Side-chain changes in a minibinder against adenylyl-sulfate kinase

The starting design was a 70-residue minibinder set against adenylyl-sulfate kinase from Malvoideae, with two helices and a strand facing the target. All structures and binding effects described here were computed, and none was measured in a laboratory.

Target sequence: MIVLLFFLIATNGKATNIVWHKSSVGKVHRQEVLQQKGCVIWITGLSGSGKSTLACALCQALYSRGKLAYILDGDNVRHGLNRDLSFKAEDRAENIRRIGEVAKLFADAGIICIASVLSPYRKDRDACRSLLPEGDFIEVLLVLMIRMNHP

Starting design: MTLDEMVEAILEAVEESQKDGGDYNLLLVEVVRVDDEEEKDDVKEELKFMEEEDDVKVEMEDNYFRVYLR

Computed backbone of the complex, before any changes:
Amino acid sequence: MIVLLFFLIATNGKATNIVWHKSSVGKVHRQEVLQQKGCVIWITGLSGSGKSTLACALCQALYSRGKLAYILDGDNVRHGLNRDLSFKAEDRAENIRRIGEVAKLFADAGIICIASVLSPYRKDRDACRSLLPEGDFIEVLLVLMIRMNHP
Amino acid sequence: MTLDEMVEAILEAVEESQKDGGDYNLLLVEVVRVDDEEEKDDVKEELKFMEEEDDVKVEMEDNYFRVYLR
Repeated sequence: MIVLLFFLIATNGKATNIVWHKSSVGKVHRQEVLQQKGCVIWITGLSGSGKSTLACALCQALYSRGKLAYILDGDNVRHGLNRDLSFKAEDRAENIRRIGEVAKLFADAGIICIASVLSPYRKDRDACRSLLPEGDFIEVLLVLMIRMNHP
Repeated sequence: MTLDEMVEAILEAVEESQKDGGDYNLLLVEVVRVDDEEEKDDVKEELKFMEEEDDVKVEMEDNYFRVYLR
């Protein structure tokens, strides 16, 4: 014999609707704490052009200037956040979309996010750009053939 | 363009972009030399795609490619 005893606690919560939650501490306050403006520097370009090398150099230069920056690498995220994504076309686009959303959160925190990711389709990059305020998305198109000659 | 020069160009572009409040694209252009014929064909195809997708102009001469913003 199955005895089922339930006390249903009635809740008036709005669990079926997503609501924006606001804090008195916003982007302006975080930027005051950090003494910098958050943004996204989106690096794309030719395969093998040195996107990751440029991202690292840029991050080092920002650090030397007392700025807080973070590299968001399109391959590195596939080891964690995006570990569920294949290399199929739709999953490559989803990878870029998720990177854009994370980059937005870093920028809103006042951090300079350096996104280094192979993103050949302008449509996917423009969708990411649309997540940020005007002026906070700097797109870098890198055309160098890495190590054609020594520097 | 050296790596340091590319970094400085990007940092200048960030400052300009955040000051003026617009969309901003920065092309880091270099003359690219490709001597291997198979690699040359692959680069040529990527640059043709980029030319259509990103409103850039590609000039090809012998083993050199040069890329410009329009």

The binder's first helix lay across the target's Leu54, Ala57, Leu58 and Leu62. Its first strand paired with the target strand running from Glu139 to Val143, and its second helix reached the target loops around Leu46 and Pro120. Each mutant was compared with the parent sequence, meaning the best design up to that point.

G22K made the modelled interaction stronger. The binder's loop residue Gly22 had formed a backbone hydrogen bond with target Gly135, whereas the lysine only grazed Glu134 and Gly135. Next door, binder Asp23 gained hydrogen bonds to the target backbone from Gly135 to Phe137, although binder Gln18 lost its hydrogen bonds. The benefit probably came from a reseated loop more than from the new charge. This became the parent sequence.

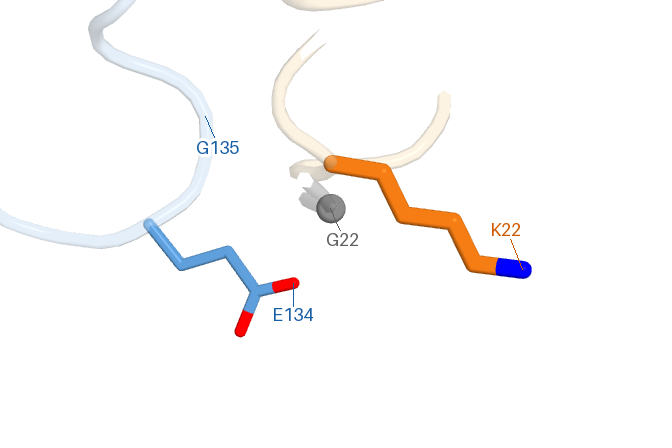
G22K beside target Glu134 and Gly135, with the old side chain in gray, the new one in orange and target residues in blue. The close-ups each come from a single predicted structure, whose polar contacts are dashed; the text follows the consensus of the predictions, so the two can differ.

E30N/M50L gave a poorer predicted binder. Binder Glu30 had a backbone hydrogen bond to target Val143 and touched Leu144, but asparagine held no lasting contact. In the second helix, Met50 had spanned target Gly45, Leu46, Leu141 and Val143, while the shorter, branched leucine reached only Leu141. Either loss could have been responsible.

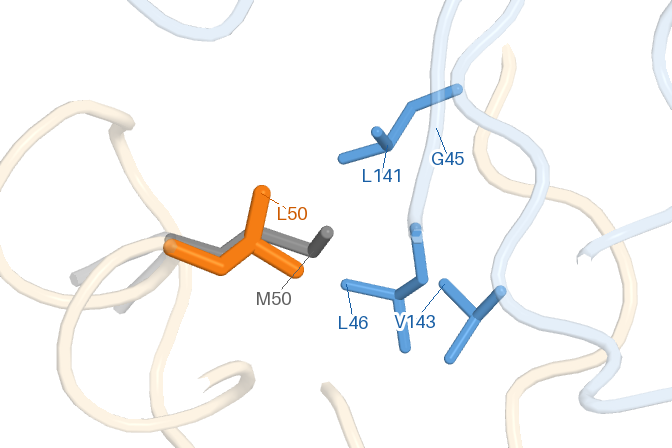
M50L with target Gly45, Leu46, Leu141 and Val143.

Q18A/D54N was essentially neutral in silico, so the parent sequence stayed. Alanine gave up most of binder Gln18's contact with target Lys37. Binder Asp54 had formed a salt bridge with target Arg125 while sitting near the like-charged Glu139. Asparagine removed that repulsion and replaced the bridge with a hydrogen bond, so gains and losses may have cancelled.

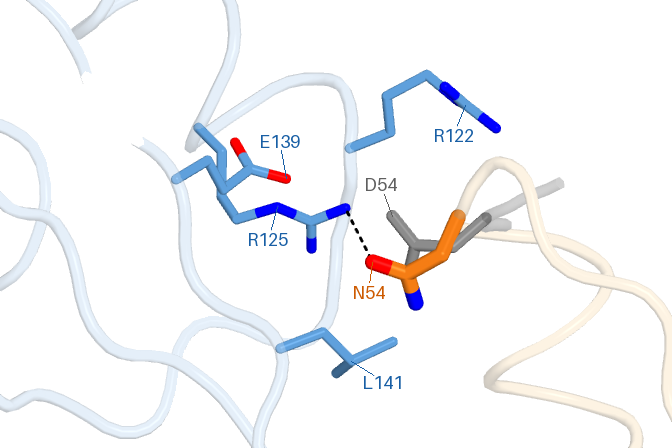
D54N with target Arg122, Arg125, Glu139 and Leu141.

For V34A/E53Q, the predicted effect was negative. Ala34 gave a previously unengaged binder loop position a backbone hydrogen bond to target Arg147. Binder residue 53 traded its hydrogen bonds with target Arg122 for contacts with Pro120 and Tyr121. Meanwhile, binder Val29 and Met50 both lost touch with target Val143, which may have outweighed the gains.

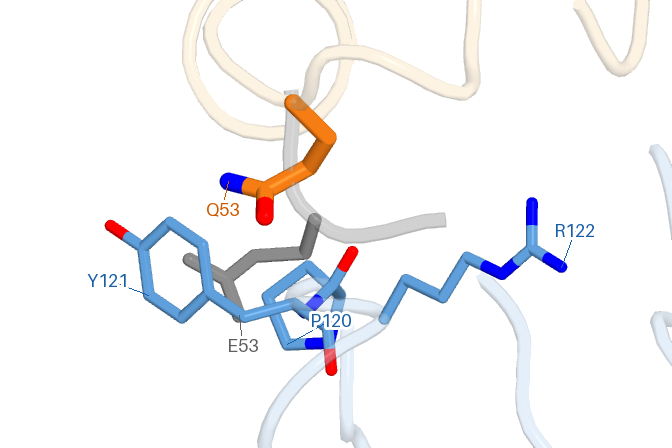
E53Q with target Pro120, Tyr121 and Arg122, the old binder overlaid on the new pose.

L47G underperformed in silico by a wide margin. The binder's Leu47 had rested against the target's Leu46, and glycine left nothing there. Binder Glu46 also lost its hydrogen bonds to target Ser47. Glycine both removes a hydrophobic side chain and favors helix poorly, so it plausibly loosened this part of the second helix.

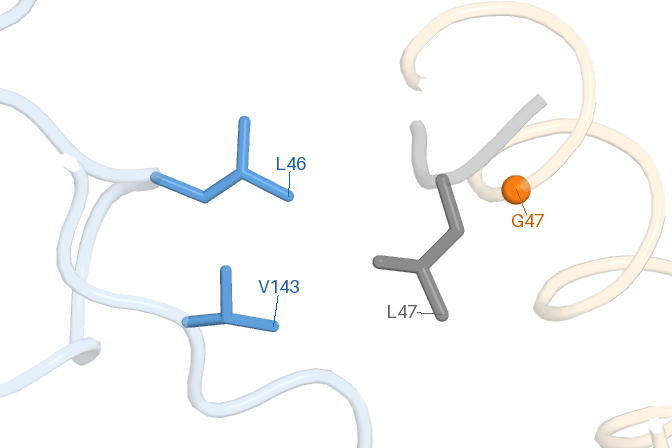
L47G with target Leu46 and Val143.

With L26N/L28I, the modelled interaction got weaker. Both binder strand positions kept their backbone pairing, and Ile28 added a contact with target Leu142. Asn26, however, exchanged leucine's hydrophobic contact with target Val140 for a hydrogen bond to the Glu139 backbone. A polar group against this nonpolar surface is the likelier culprit, though the changes were not separated.

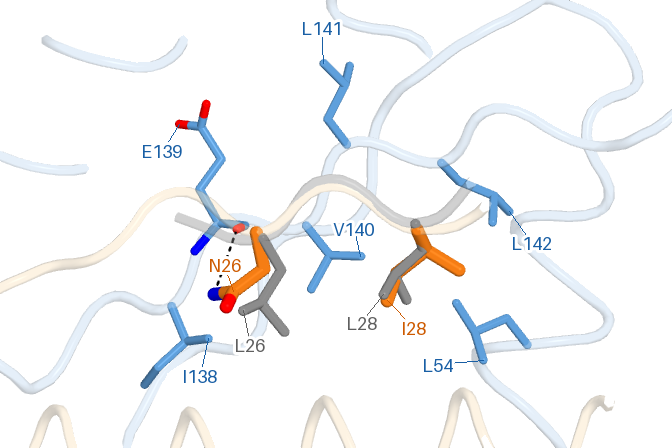
L26N and L28I with target Leu54 and Ile138 through Leu142.

V14I/D55P produced a better predicted binder. In the first helix, Ile14 met the same target residues as valine had, Ile41 and Ile138, and binder Ala13 now reached Ile138 too. Pro55 gave up the binder aspartate's salt bridge with target Arg122. Fuller hydrophobic packing or a stiffer loop could each explain the gain. Both changes joined the parent sequence.

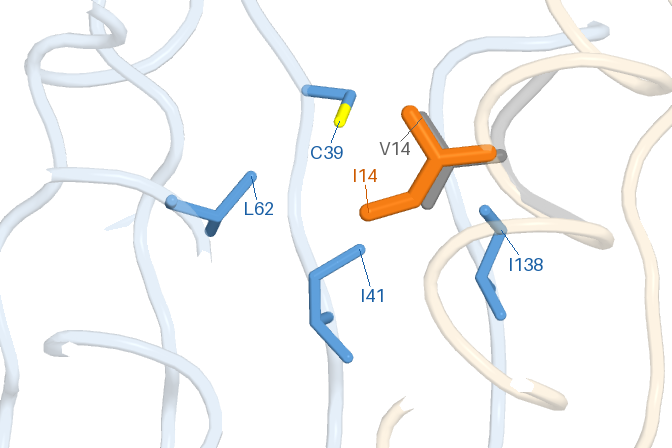
V14I with target Cys39, Ile41, Leu62 and Ile138.

The predicted effect of V29W/E53W was negative. Binder residue 29 left target Val143 and Leu144 for Met145, and residue 53 left Arg122 for Leu118 and Pro120. The whole binder shifted, suggesting that the original arrangement could not accommodate one or both bulky rings.

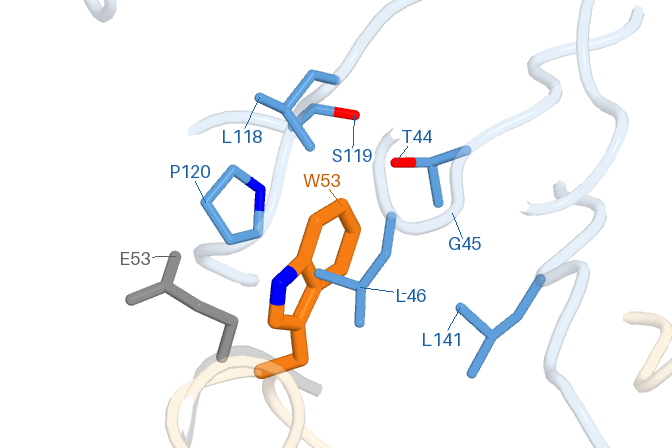
E53W with nearby target residues including Leu46, Leu118 and Pro120, the old binder overlaid on the new pose.

E8R/M50F underperformed in silico. Binder Glu8 had formed a salt bridge with target Arg65, and arginine, bearing the same charge as that partner, made no stable contact. Binder Phe50 kept target Gly45, Leu46 and Leu141 but, like leucine earlier, missed Val143. Methionine's flexibility may suit this spot, although the charge reversal alone could account for the result.

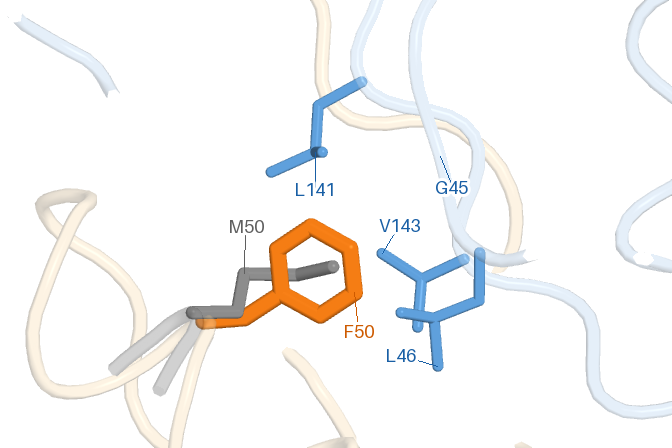
M50F with target Gly45, Leu46, Leu141 and Val143.

V29S/E53Q outperformed the parent sequence in silico and replaced it. Binder Ser29 stayed against target Val143 and released Leu144, which binder Val32 picked up. Gln53 kept a hydrogen bond to the target's Arg122 backbone. These modest rearrangements do not clearly explain the gain, and since E53Q had also appeared in a losing pair, glutamine cannot simply be given the credit.

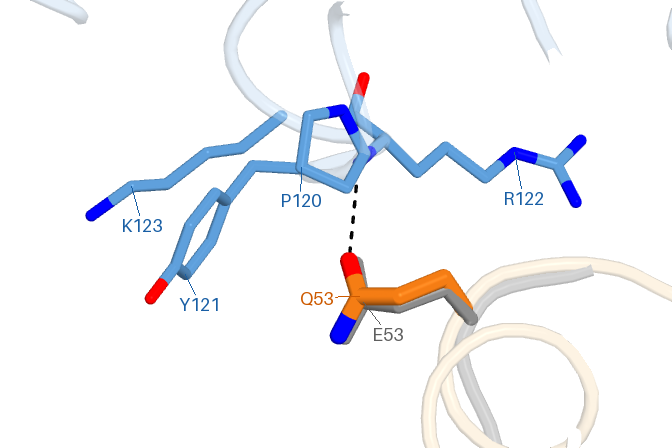
E53Q with target Pro120, Tyr121, Arg122 and Lys123.

V7D/E46K weakened the modelled interaction. Binder Val7 had nestled against target Ala57 and Leu58. Aspartate kept Ala57 and hydrogen-bonded to the Leu58 backbone, but put a charge on a hydrophobic patch. Binder Lys46 lost the glutamate's hydrogen bonds to target Ser47 and only brushed Leu46. Both changes looked chemically costly.

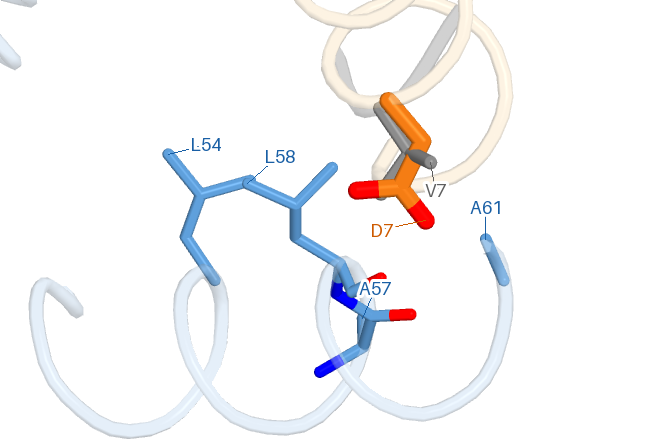
V7D with target Leu54, Ala57, Leu58 and Ala61.

T2A/I14L left predicted binding about the same and was not kept. Binder residue 2 stayed clear of the target in both forms. Binder Leu14 retained target Ile138 but lost Ile41, which binder Ile10 took over, so neighboring side chains apparently could share this patch.

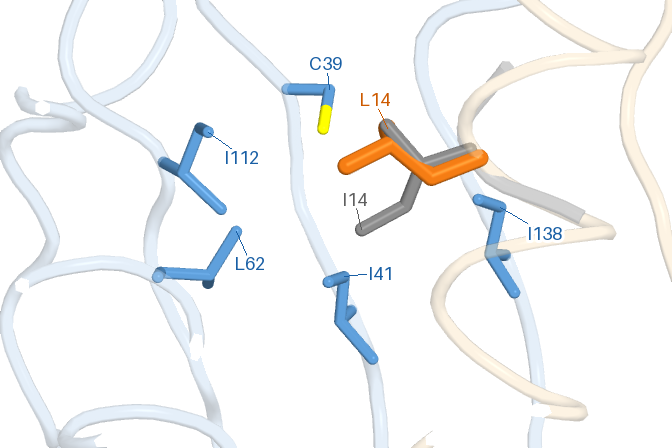
I14L with target Cys39, Ile41, Leu62, Ile112 and Ile138.

L3I/V67Y was a much poorer predicted binder. Leu3, at the start of the binder's first helix, had sat firmly against target Thr53, Leu54 and Ala57, which isoleucine merely skimmed. On the binder's third strand, Tyr67 touched target Val143 as valine had. Its bulk may have disturbed the second helix, where Glu46 and Met50 each lost some contact, but the blame cannot be apportioned.

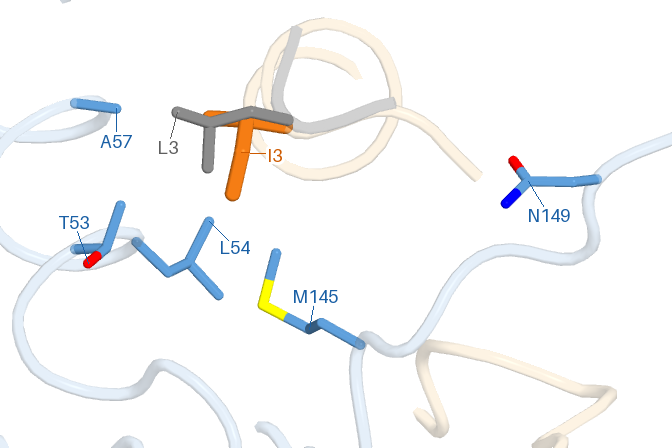
L3I with target Thr53, Leu54, Ala57, Met145 and Asn149.

N25S/L27P had a strongly negative predicted effect. Binder residue 25 switched its hydrogen bond from target Arg129 to Glu139, Pro27 lost most of leucine's contact with target Leu141, and the binder moved on the target. Proline lacks a backbone NH and fits poorly in the middle of a strand, so it probably distorted this segment.

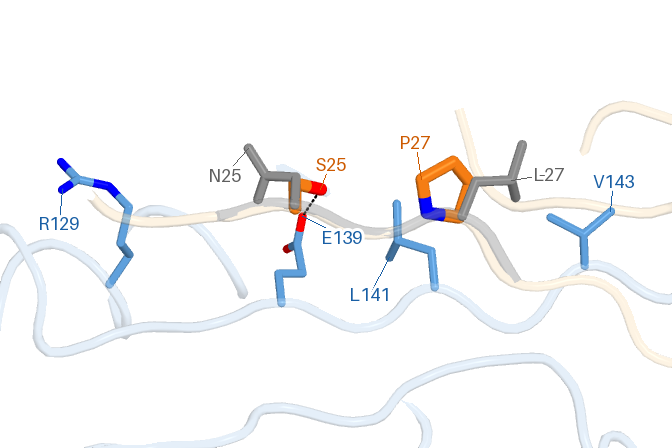
N25S and L27P with target Arg129, Glu139, Leu141 and Val143.

V31G/V32L made no appreciable difference in silico and was not carried forward. Binder residue 31 had no persistent target contact before or after, and residue 32 simply moved from target Leu144 to Met145. This stretch of loop seemed tolerant.

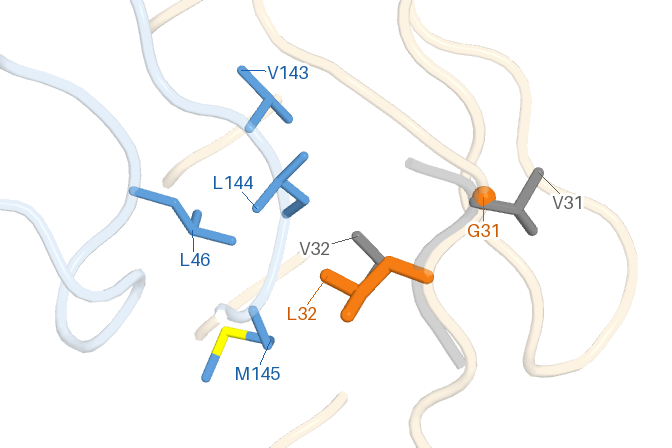
V31G and V32L with target Leu46, Val143, Leu144 and Met145.

With D23P/E30M, the modelled interaction became far weaker. Binder Asp23 had combined a salt bridge to target Arg129 with hydrogen bonds to the backbone of Gly135, Asp136 and Phe137. Proline kept only a contact with Glu134, and binder Tyr24 lost its pairing with Phe137. Binder Met30 gained target Leu144 and Met145, which apparently could not make up for that polar network.

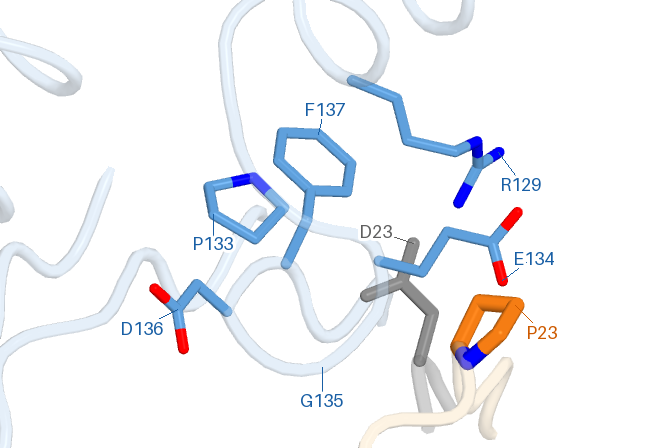
D23P with target Arg129 and Pro133 through Phe137.

The best design overall carried V14I/G22K/V29S/E53Q/D55P. It was a far better predicted binder than the starting design, and its interface was modelled with confidence.

Final design: MTLDEMVEAILEAIEESQKDGKDYNLLLSEVVRVDDEEEKDDVKEELKFMEEQDPVKVEMEDNYFRVYLR

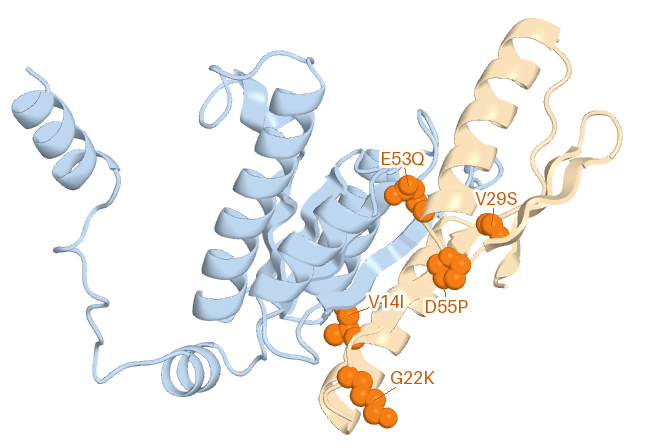
The final complex, with the target in pale blue, the binder in pale orange and side chains that differ from the start as orange spheres.

Most changes came in pairs, so advice on single positions is inference. The predictions favor a hydrophobic face on the binder's first helix, with Leu3, Val7, Ile10 and Leu11 along the target helix, isoleucine or leucine at 14 against target Ile138, and Glu8 opposite target Arg65. They favor Lys22 followed by Asp23, which anchors the binder loop to target Arg129 and the nearby backbone. The binder strand should stay paired with target Phe137 through Val143, with nonpolar side chains at 26 to 28. In the second helix, they favor Glu46 for hydrogen bonding to target Ser47, Leu47 against target Leu46, and a flexible Met50 reaching target Leu141 and Val143.

Binder positions 2, 31 and 32 appeared forgiving. The predictions argue against glycine at 47, proline at 23 or 27, polar groups at 7 or 26, charge reversals at 8 or 46, and large aromatic rings at 29, 50, 53 or 67.